# Substitutions in a nanobody directed at an S1 motif domain-containing protein

The starting design was a 122-residue nanobody, modelled with its three complementarity-determining regions (CDRs) and part of its framework lying against an S1 motif domain-containing protein from Cyanophyceae. All structures and effects on binding described here were computed, not measured.

Target sequence: MDSTSSENIKSKYKLGQFVLGKVEFHTPFGVFVNIDDSSVKGLIKIPDFLDEGGMSPEMYPEIGTTIGAVVVGYNESNCREVYLSAKPSVLHKALVPLKIPALAS

Starting nanobody: EVQLVESGGGVVQPGGSLRLSCAASGFTSDFPFMYWYRQAAGIERELIASITSFGLTFYADSVKGRFTISRDNSENTMYLQMNSLRAEDTGLYYCVKLIPTSNEVTDDNYVWGQGTLVTVSS

Co-folded model of the target and the binder:
């Protein structure tokens, strides 16, 4: 039995969760990444790269690069695709350090 | 092991400029997430700027338009250019690197520098 489903994807990749993705290919509307070496793909649309300013394909991370992003949605028509944000503000919120080490004087 | 060393702090008059540097040693990945935090007396540390693994930036409202974060991948160095400095910018400035190895990020993935002191006084 195939164990992959929309509900499995949503339980494994929760909204607001940080993921590492390896850039697979570029498109005019964004970048596809592979998540956890699984058959699940993440899509980072052009508006989800920047908090402000214009994003263009010339600025995309290189194919094969591993990048960090945050799950912001799901493609209800394709259960193997999640929507990601690489906006610095979204990443910052997801990645705030939990503890600050003791500082030497 | 990765170590971070900040430099460039000092005493400057209001309206002046400083450029902070954060040099990483033992760096083994292309470029992880990097941050500048500052801590003024009696205040919790504040994130003031960050740069993502592929060079996109974020600034706190308090420094936007005055500070610029950048990096030089060939030298494993991050910079913070601080212009139009104000007394409220006084504090200890830390660089921080996040090196994630999985989807689960823990305190062990963060590397902190020792801090460099910036004093803005007339």
């Amino acid at each position: 039995m195939d164990s992959t489903s929309s509900e499995n994807i949503k339980s494994k990749y929760k909204l607001g969760q940080f993921v590492l993705g390896k850039v697979e290919f570029h498109t005019p509307f964004g970048v596809f990444v592979n998540i956890d070496d699984s058959s699940v793909k993440g899509l980072i649309k052009i508006p989800d790269f920047l908090d402000e300013g214009g994003m263009s394909p010339e600025m995309y991370p290189e194919i094969g690069t591993t990048i960090g992003a945050v799950v912001v949605g799901y493609n209800e028509s394709n259960c193997r695709e999640v929507y990601l944000s690489a906006k610095p503000s979204v990443l910052h919120k997801a990645l705030v350090p939990l503890k600050i080490p003791a500082l030497a004087s | 092991e990765v170590q971070l060393v900040e430099s460039g702090g000092g005493v400057v008059q209001p309206g002046g400029s400083l450029r902070l540097s954060c040099a990483a040693s033992g760096f083994t990945s292309d470029f992880p997430f990097m941050y500048w935090y500052r801590q003024a007396a009696g205040i919790e540390r504040e994130l003031i700027a960050s740069i993502t693994s592929f060079g996109l930036t974020f600034y706190a409202d308090s420094v936007k338009g005055r500070f610029t974060i950048s990096r030089d991948n060939s030298e494993n160095t991050m910079y913070l250019q601080m212009n139009s400095l104000r007394a409220e910018d006084t504090g200890l400035y830390y660089c921080v690197k996040l090196i994630p190895t999985s989807n689960e990020v823990t305190d062990d993935n963060y590397v902190w520098g020792q801090g460099t002191l910036v004093t803005v006084s007339s």

Residues are numbered sequentially along each chain, not by an antibody scheme. In CDR1, F33 rested against target F18, G68 and L95. CDR2 covered a largely nonpolar surface including target F49, L50 and P88, while CDR3 reached from target F18, L20 and D36 to the loop around L95 and K99. In the framework, L47 met target H92, and K64 formed a salt bridge with target E52.

Each variant carried one substitution in the nanobody and was compared with the reference, meaning the best design up to that point.

## 1. N103L

N103 in CDR3 lay against target V19 and hydrogen-bonded to target D36 and the backbone of L20. For predicted binding, N103L was very harmful, and it was discarded. The variant could not be placed reliably on the target. Leucine is close to asparagine in size, so the missing amide and its hydrogen bonds were the likely cause.

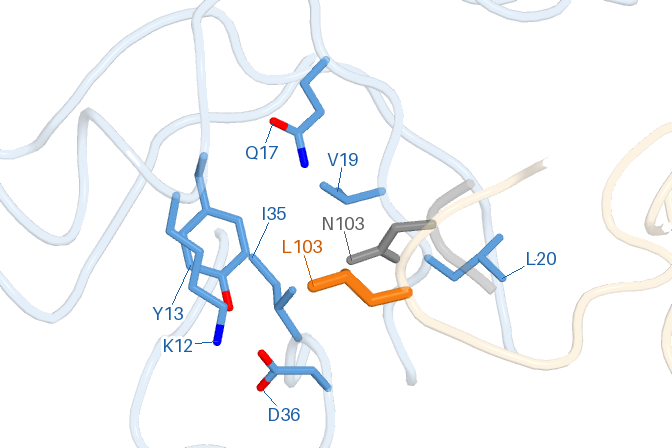
N103L, with the old side chain in gray, the new one in orange, and target residues including V19, L20 and D36 in blue. The close-ups each come from a single predicted structure, whose polar contacts are dashed; a bond that most other predictions lack is treated as absent in the text.

## 2. F58Y

F58 in CDR2 rested on target P88 and S89. Engineered into the reference, F58Y roughly preserved modelled binding and was not adopted. The tyrosine touched target S89 and H92, suggesting that either ring could cover this helix and that the hydroxyl added little.

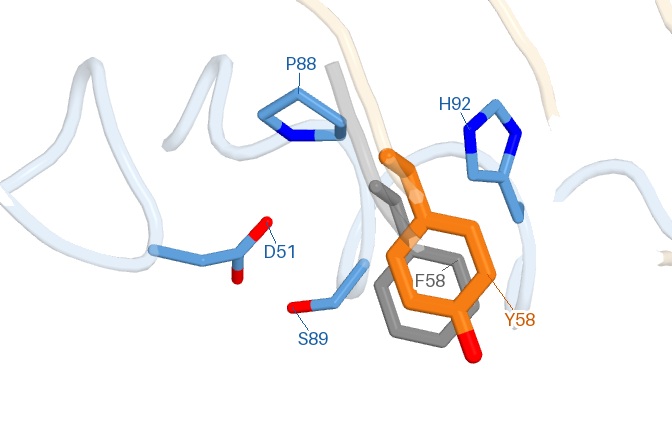
F58Y beside target D51, P88, S89 and H92.

## 3. S102Y

S102 in CDR3 only grazed target F18 and L20. With S102Y, the nanobody was predicted to rank below the reference as a binder, so serine stayed. No dependable binding arrangement emerged, but a ring may have been too bulky for the position.

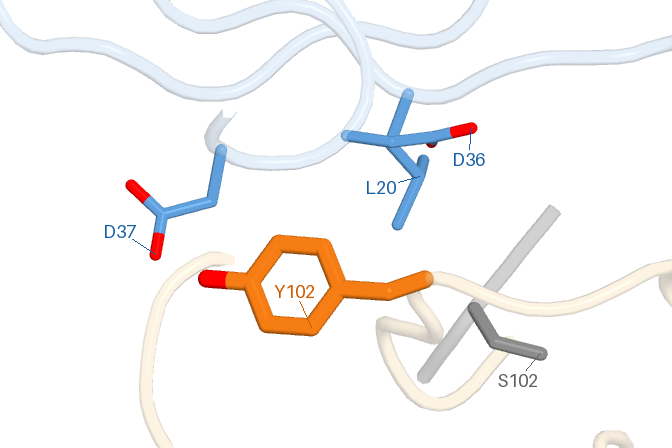
S102Y near target L20, D36 and D37.

## 4. N103R

N103R replaced the amide that bonded to target D36 and the L20 backbone. The variant was dropped, being predicted to bind worse. Its placement on the target was uncertain. Arginine can pair with aspartate, but its longer side chain probably could not reproduce the geometry of asparagine.

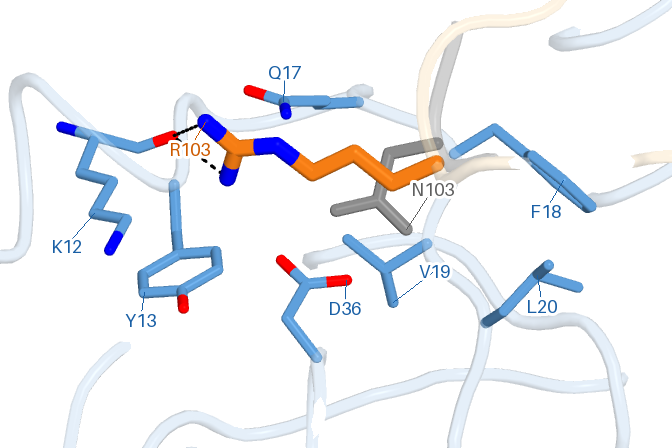
N103R with target residues including F18, V19, L20 and D36.

## 5. S53N

S53 in CDR2 made only glancing contact with target T66 and I67. The model estimated that S53N boosted binding, and the variant became the reference. The asparagine hydrogen-bonded to the backbone of target T66. Its extra length presumably brought a polar group within reach of that strand.

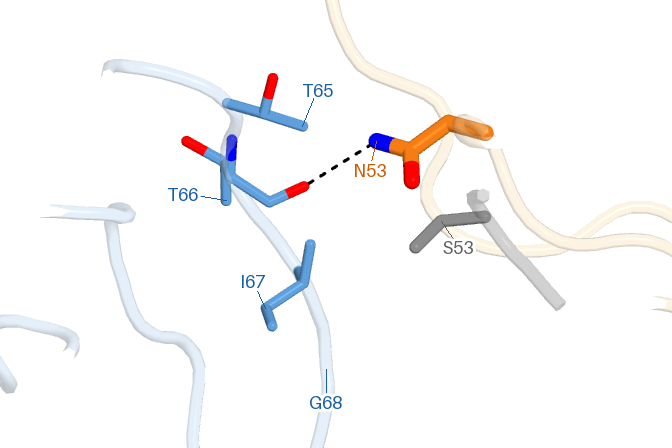
S53N alongside target T65, T66, I67 and G68.

## 6. S102W

S102W put the largest side chain in place of the serine that brushed target F18 and L20. For computed binding, it was severely harmful and was rejected. The complex could not be modelled with confidence. As with tyrosine, crowding was a plausible explanation.

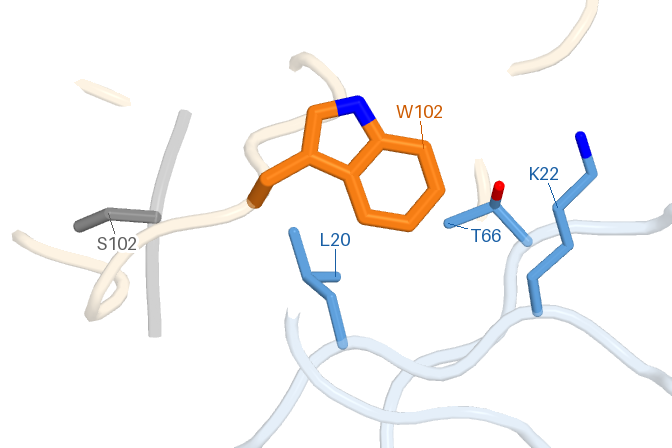
S102W, laid onto the earlier design's pose, with target L20, K22 and T66.

## 7. E104V

E104 in CDR3 had no persistent contact with the target. Introduced into the reference, E104V left predicted binding about the same and was not kept. Valine also found no steady partner, and a contact between nanobody Y94 and target L103 disappeared. The charge at this position apparently mattered little.

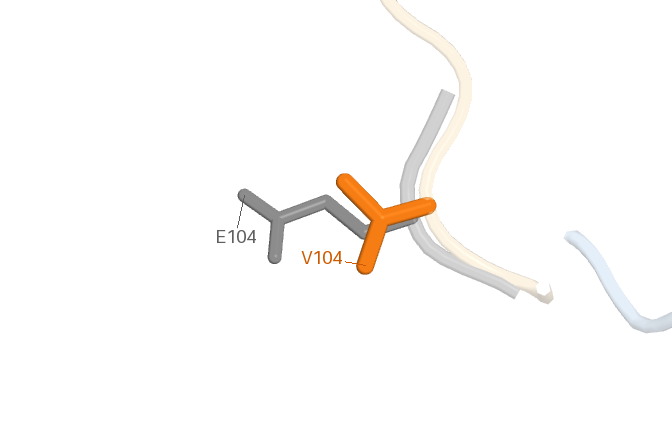
E104V, with no target residue close enough to be drawn.

## 8. L98G

Nanobody L98, in CDR3, leaned against target L95. With L98G, the design was expected to rank far below the reference as a binder, and leucine was retained. No reliable complex was obtained. Glycine removes a nonpolar side chain and frees the backbone, so it may have both uncovered target L95 and destabilized the loop.

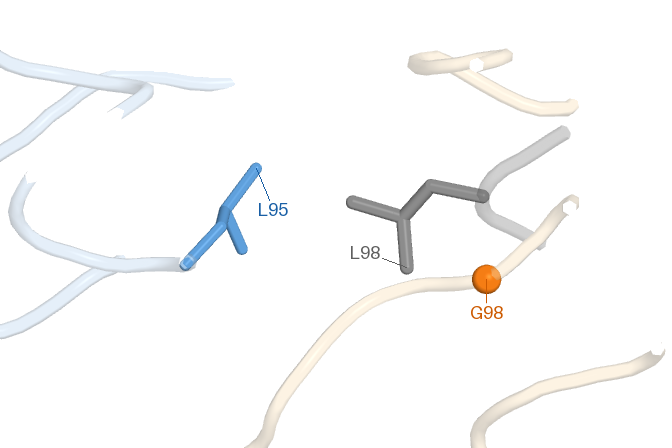
Nanobody L98G next to target L95.

## 9. P32I

P32 in CDR1 lightly touched target L20, T66 and G68. The P32I variant was predicted to bind better and was kept, joining S53N in the reference. Isoleucine settled against target L20, T66 and I67, probably filling the space over these strands more fully than proline. Elsewhere, nanobody S50 gained a hydrogen bond to target H92, while F33 lost contact with target G68 and Y94 with target L103.

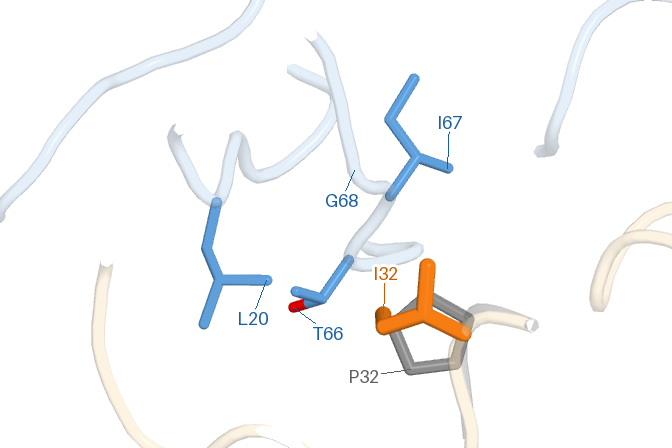
P32I with target L20, T66, I67 and G68.

## 10. N103M

In the new reference, N103 still engaged target V19, L20 and D36. The model estimated that N103M diminished binding, and it was set aside. Methionine touched target D36 without hydrogen bonding, and nanobody P100 came away from target L20. A flexible nonpolar chain seemed a poor partner for a carboxylate and a backbone polar group.

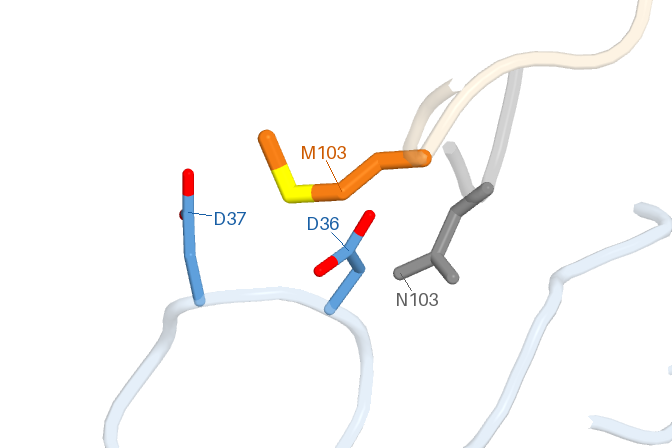
N103M, with the old binder laid onto the new pose, near target D36 and D37.

## 11. N103Y

N103Y exchanged the same amide, bonded to target D36 and the L20 backbone, for a phenol ring. For modelled binding, the substitution was harmful and was not retained. Tyrosine lay against target D36, but its hydroxyl did not restore the hydrogen bonds, which likely explained the result. CDR3 contacts also shifted: P100 left target L20, V105 moved from target L95 to L20, and nanobody L98 reached target F18.

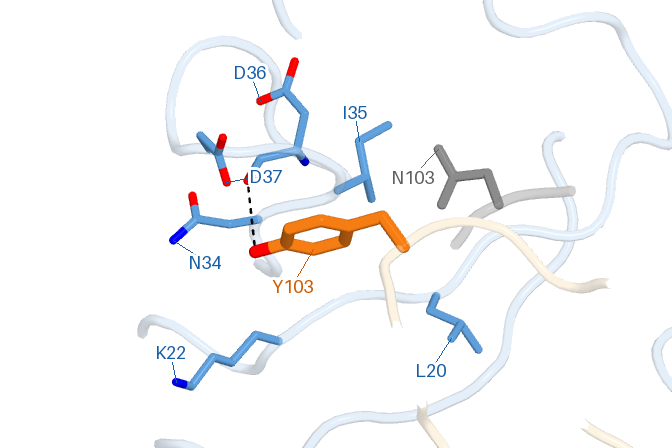
N103Y, with the old binder laid onto the new pose, among target residues including L20, I35 and D36.

## 12. N103L

N103L was made again, now alongside S53N and P32I, removing the asparagine that met target V19, L20 and D36. Built into this reference, it greatly loosened predicted binding and was discarded. Leucine touched target L20 but made no hydrogen bonds. Nanobody P100 and V105 shifted as they had with tyrosine, and F33 gained target F18. The new nonpolar contacts apparently could not replace the polar ones.

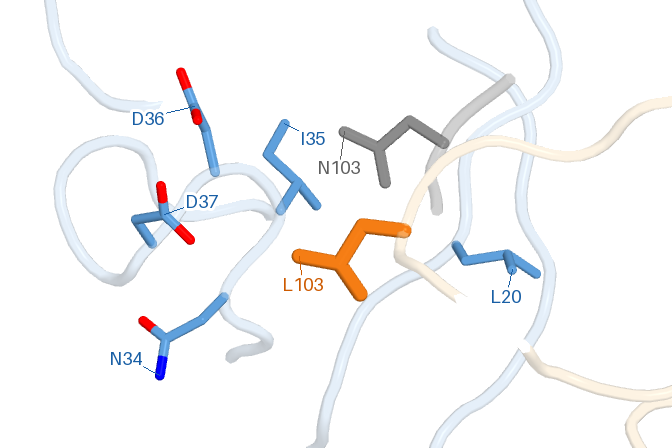
N103L, with the old binder laid onto the new pose, beside target residues including L20, N34 and D36.

## 13. D107E

D107 in CDR3 now rested against target K99. With D107E, the nanobody was predicted to rank alongside the reference, so aspartate remained. Glutamate touched target L98 instead. Nanobody R45 gained contact with target L98 and K99, including a hydrogen bond to the former's backbone, while nanobody Y35 lost target H92. With the charge conserved, these changes may have balanced out.

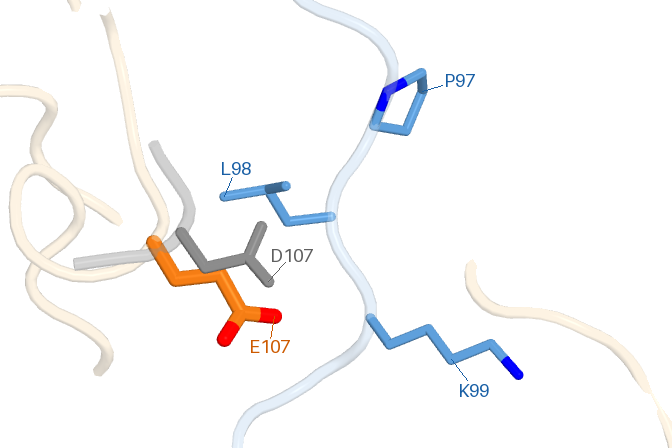
D107E near target P97, L98 and K99.

## 14. Y35D

Y35 in CDR1 lay against target H92. The Y35D variant was predicted to bind better and was carried forward as the reference. Aspartate maintained the contact and added a hydrogen bond to the histidine, whose ring NH is a natural donor to a carboxylate. That pairing probably accounted for the gain. Nanobody S50 lost its own bond to target H92, F58 exchanged target H92 for D51, and F33 lost target L91.

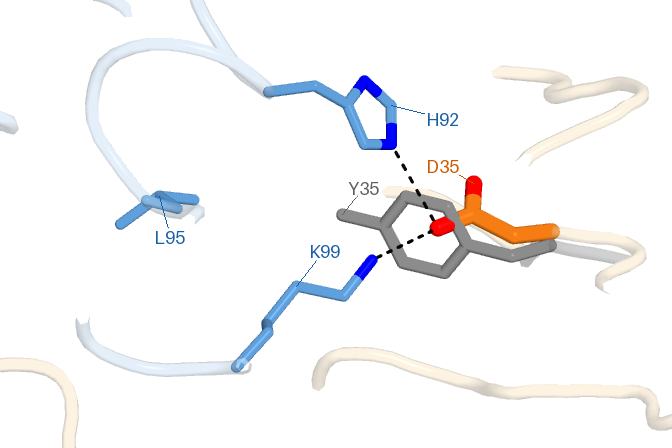
Y35D with target H92, L95 and K99.

## 15. L56G

L56 in CDR2 sat against target F49, L50 and M55. The model estimated that L56G boosted binding, making this variant the reference. Glycine merely skimmed target L50 and P88. Nanobody S50 now touched and hydrogen-bonded to target H92, and F33 recovered target L91. Meanwhile, nanobody D35 kept only its hydrogen bond to H92, F54 lost target I67, and F58 lost target D51.

These contacts did not clearly explain the gain. Glycine may have allowed a more relaxed CDR2 turn, improving the fit elsewhere.

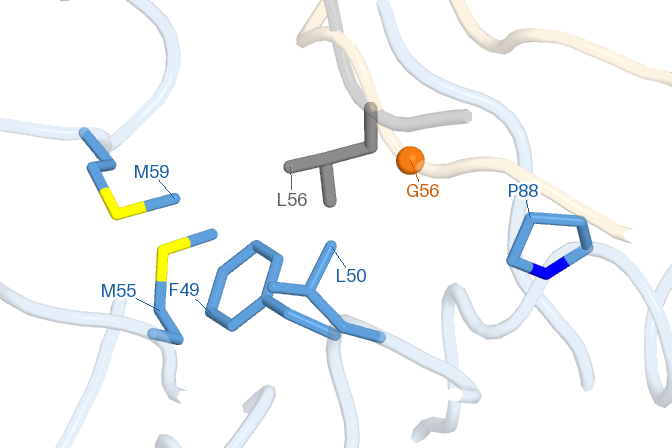
L56G among target residues including F49, L50, M55 and P88.

## 16. D35H

Nanobody D35 was hydrogen-bonded to target H92. For predicted binding, D35H was harmful, and aspartate stayed. The new histidine scarcely reached H92, and nanobody S50 no longer pressed against it. This supported the inference that the carboxylate's hydrogen bond was useful.

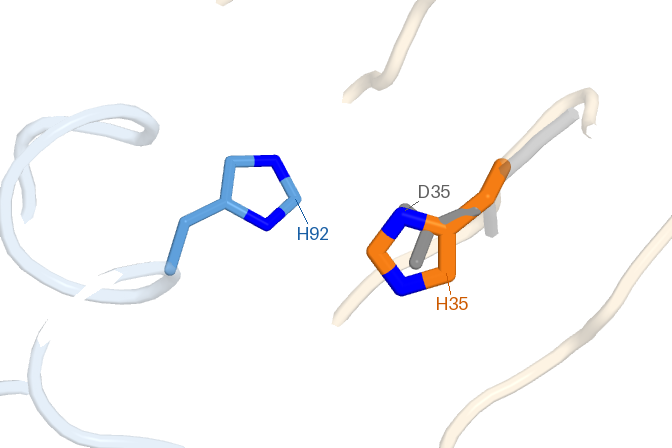
D35H beside target H92.

## 17. F58Y

F58 still covered target P88 and S89, now with glycine nearby at nanobody position 56. Engineered into this reference, F58Y approximately preserved computed binding and was again left out. Tyrosine touched the same residues, so its hydroxyl appeared dispensable in both backgrounds.

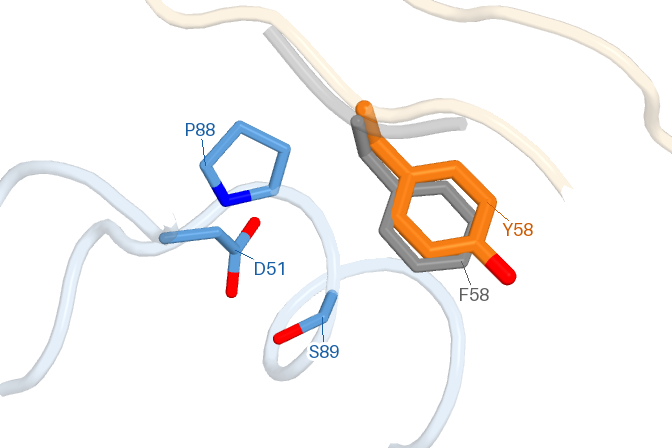
F58Y with target D51, P88 and S89.

## 18. Y110N

Y110 in CDR3 had only marginal contact with target L95 and L98 at this stage. With Y110N, the nanobody was predicted to rank far below the reference, and tyrosine was retained. Asparagine grazed target L98 and K99. Farther away, nanobody N103 lost its contact with target V19 and its bond to the L20 backbone, and I32 lost target G68. The tyrosine ring may therefore have supported the shape of CDR3 as a whole.

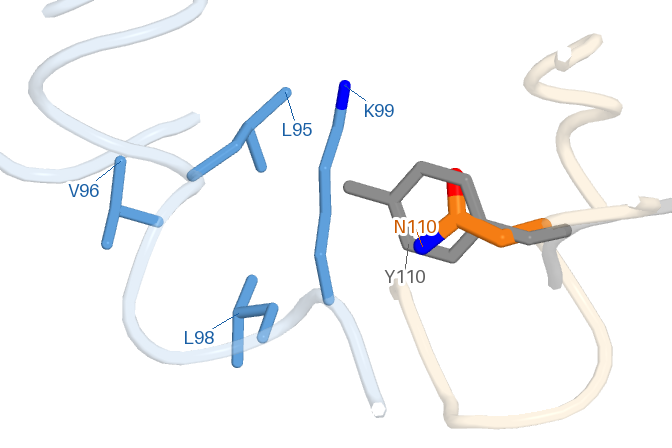
Y110N near target L95, V96, L98 and K99.

## The final design and what the target favored

The best design combined P32I, Y35D, S53N and L56G. It was predicted to bind far better than the starting nanobody, and its interface was modelled with confidence.

Final nanobody: EVQLVESGGGVVQPGGSLRLSCAASGFTSDFIFMDWYRQAAGIERELIASITNFGGTFYADSVKGRFTISRDNSENTMYLQMNSLRAEDTGLYYCVKLIPTSNEVTDDNYVWGQGTLVTVSS

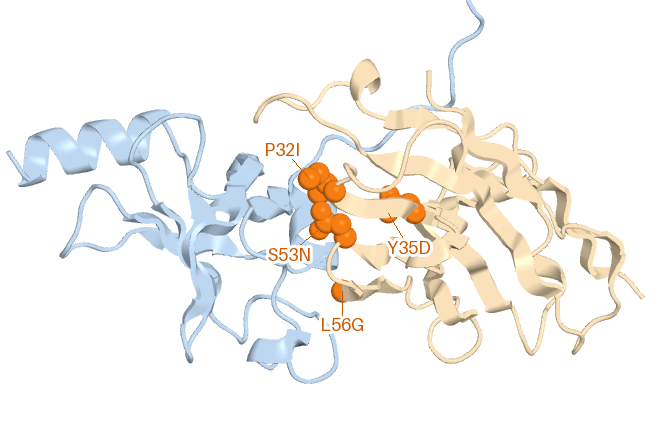
The whole final complex, with the target in pale blue, the nanobody in pale orange and the side chains that differ from the start as orange spheres.

The predictions favored short polar side chains matched to specific partners: asparagine at nanobody position 103 for target D36 and the L20 backbone, asparagine at 53 for the target T66 backbone, and aspartate at 35, accompanied by S50, for target H92. They also favored isoleucine at 32 over the target's strands, and glycine over leucine at 56. Nanobody F33, F54, P100 and V105 supplied nonpolar contacts and K64 a salt bridge, although none of these was varied. Position 58 accepted phenylalanine or tyrosine, 104 glutamate or valine, and 107 either acidic residue.

The predictions argued against replacing nanobody N103 with nonpolar, aromatic or long basic residues, against bulky rings at 102, and against histidine at 35. They also disfavored trimming nanobody L98 or Y110, whose side chains touched little of the target but may have held CDR3 in its binding shape.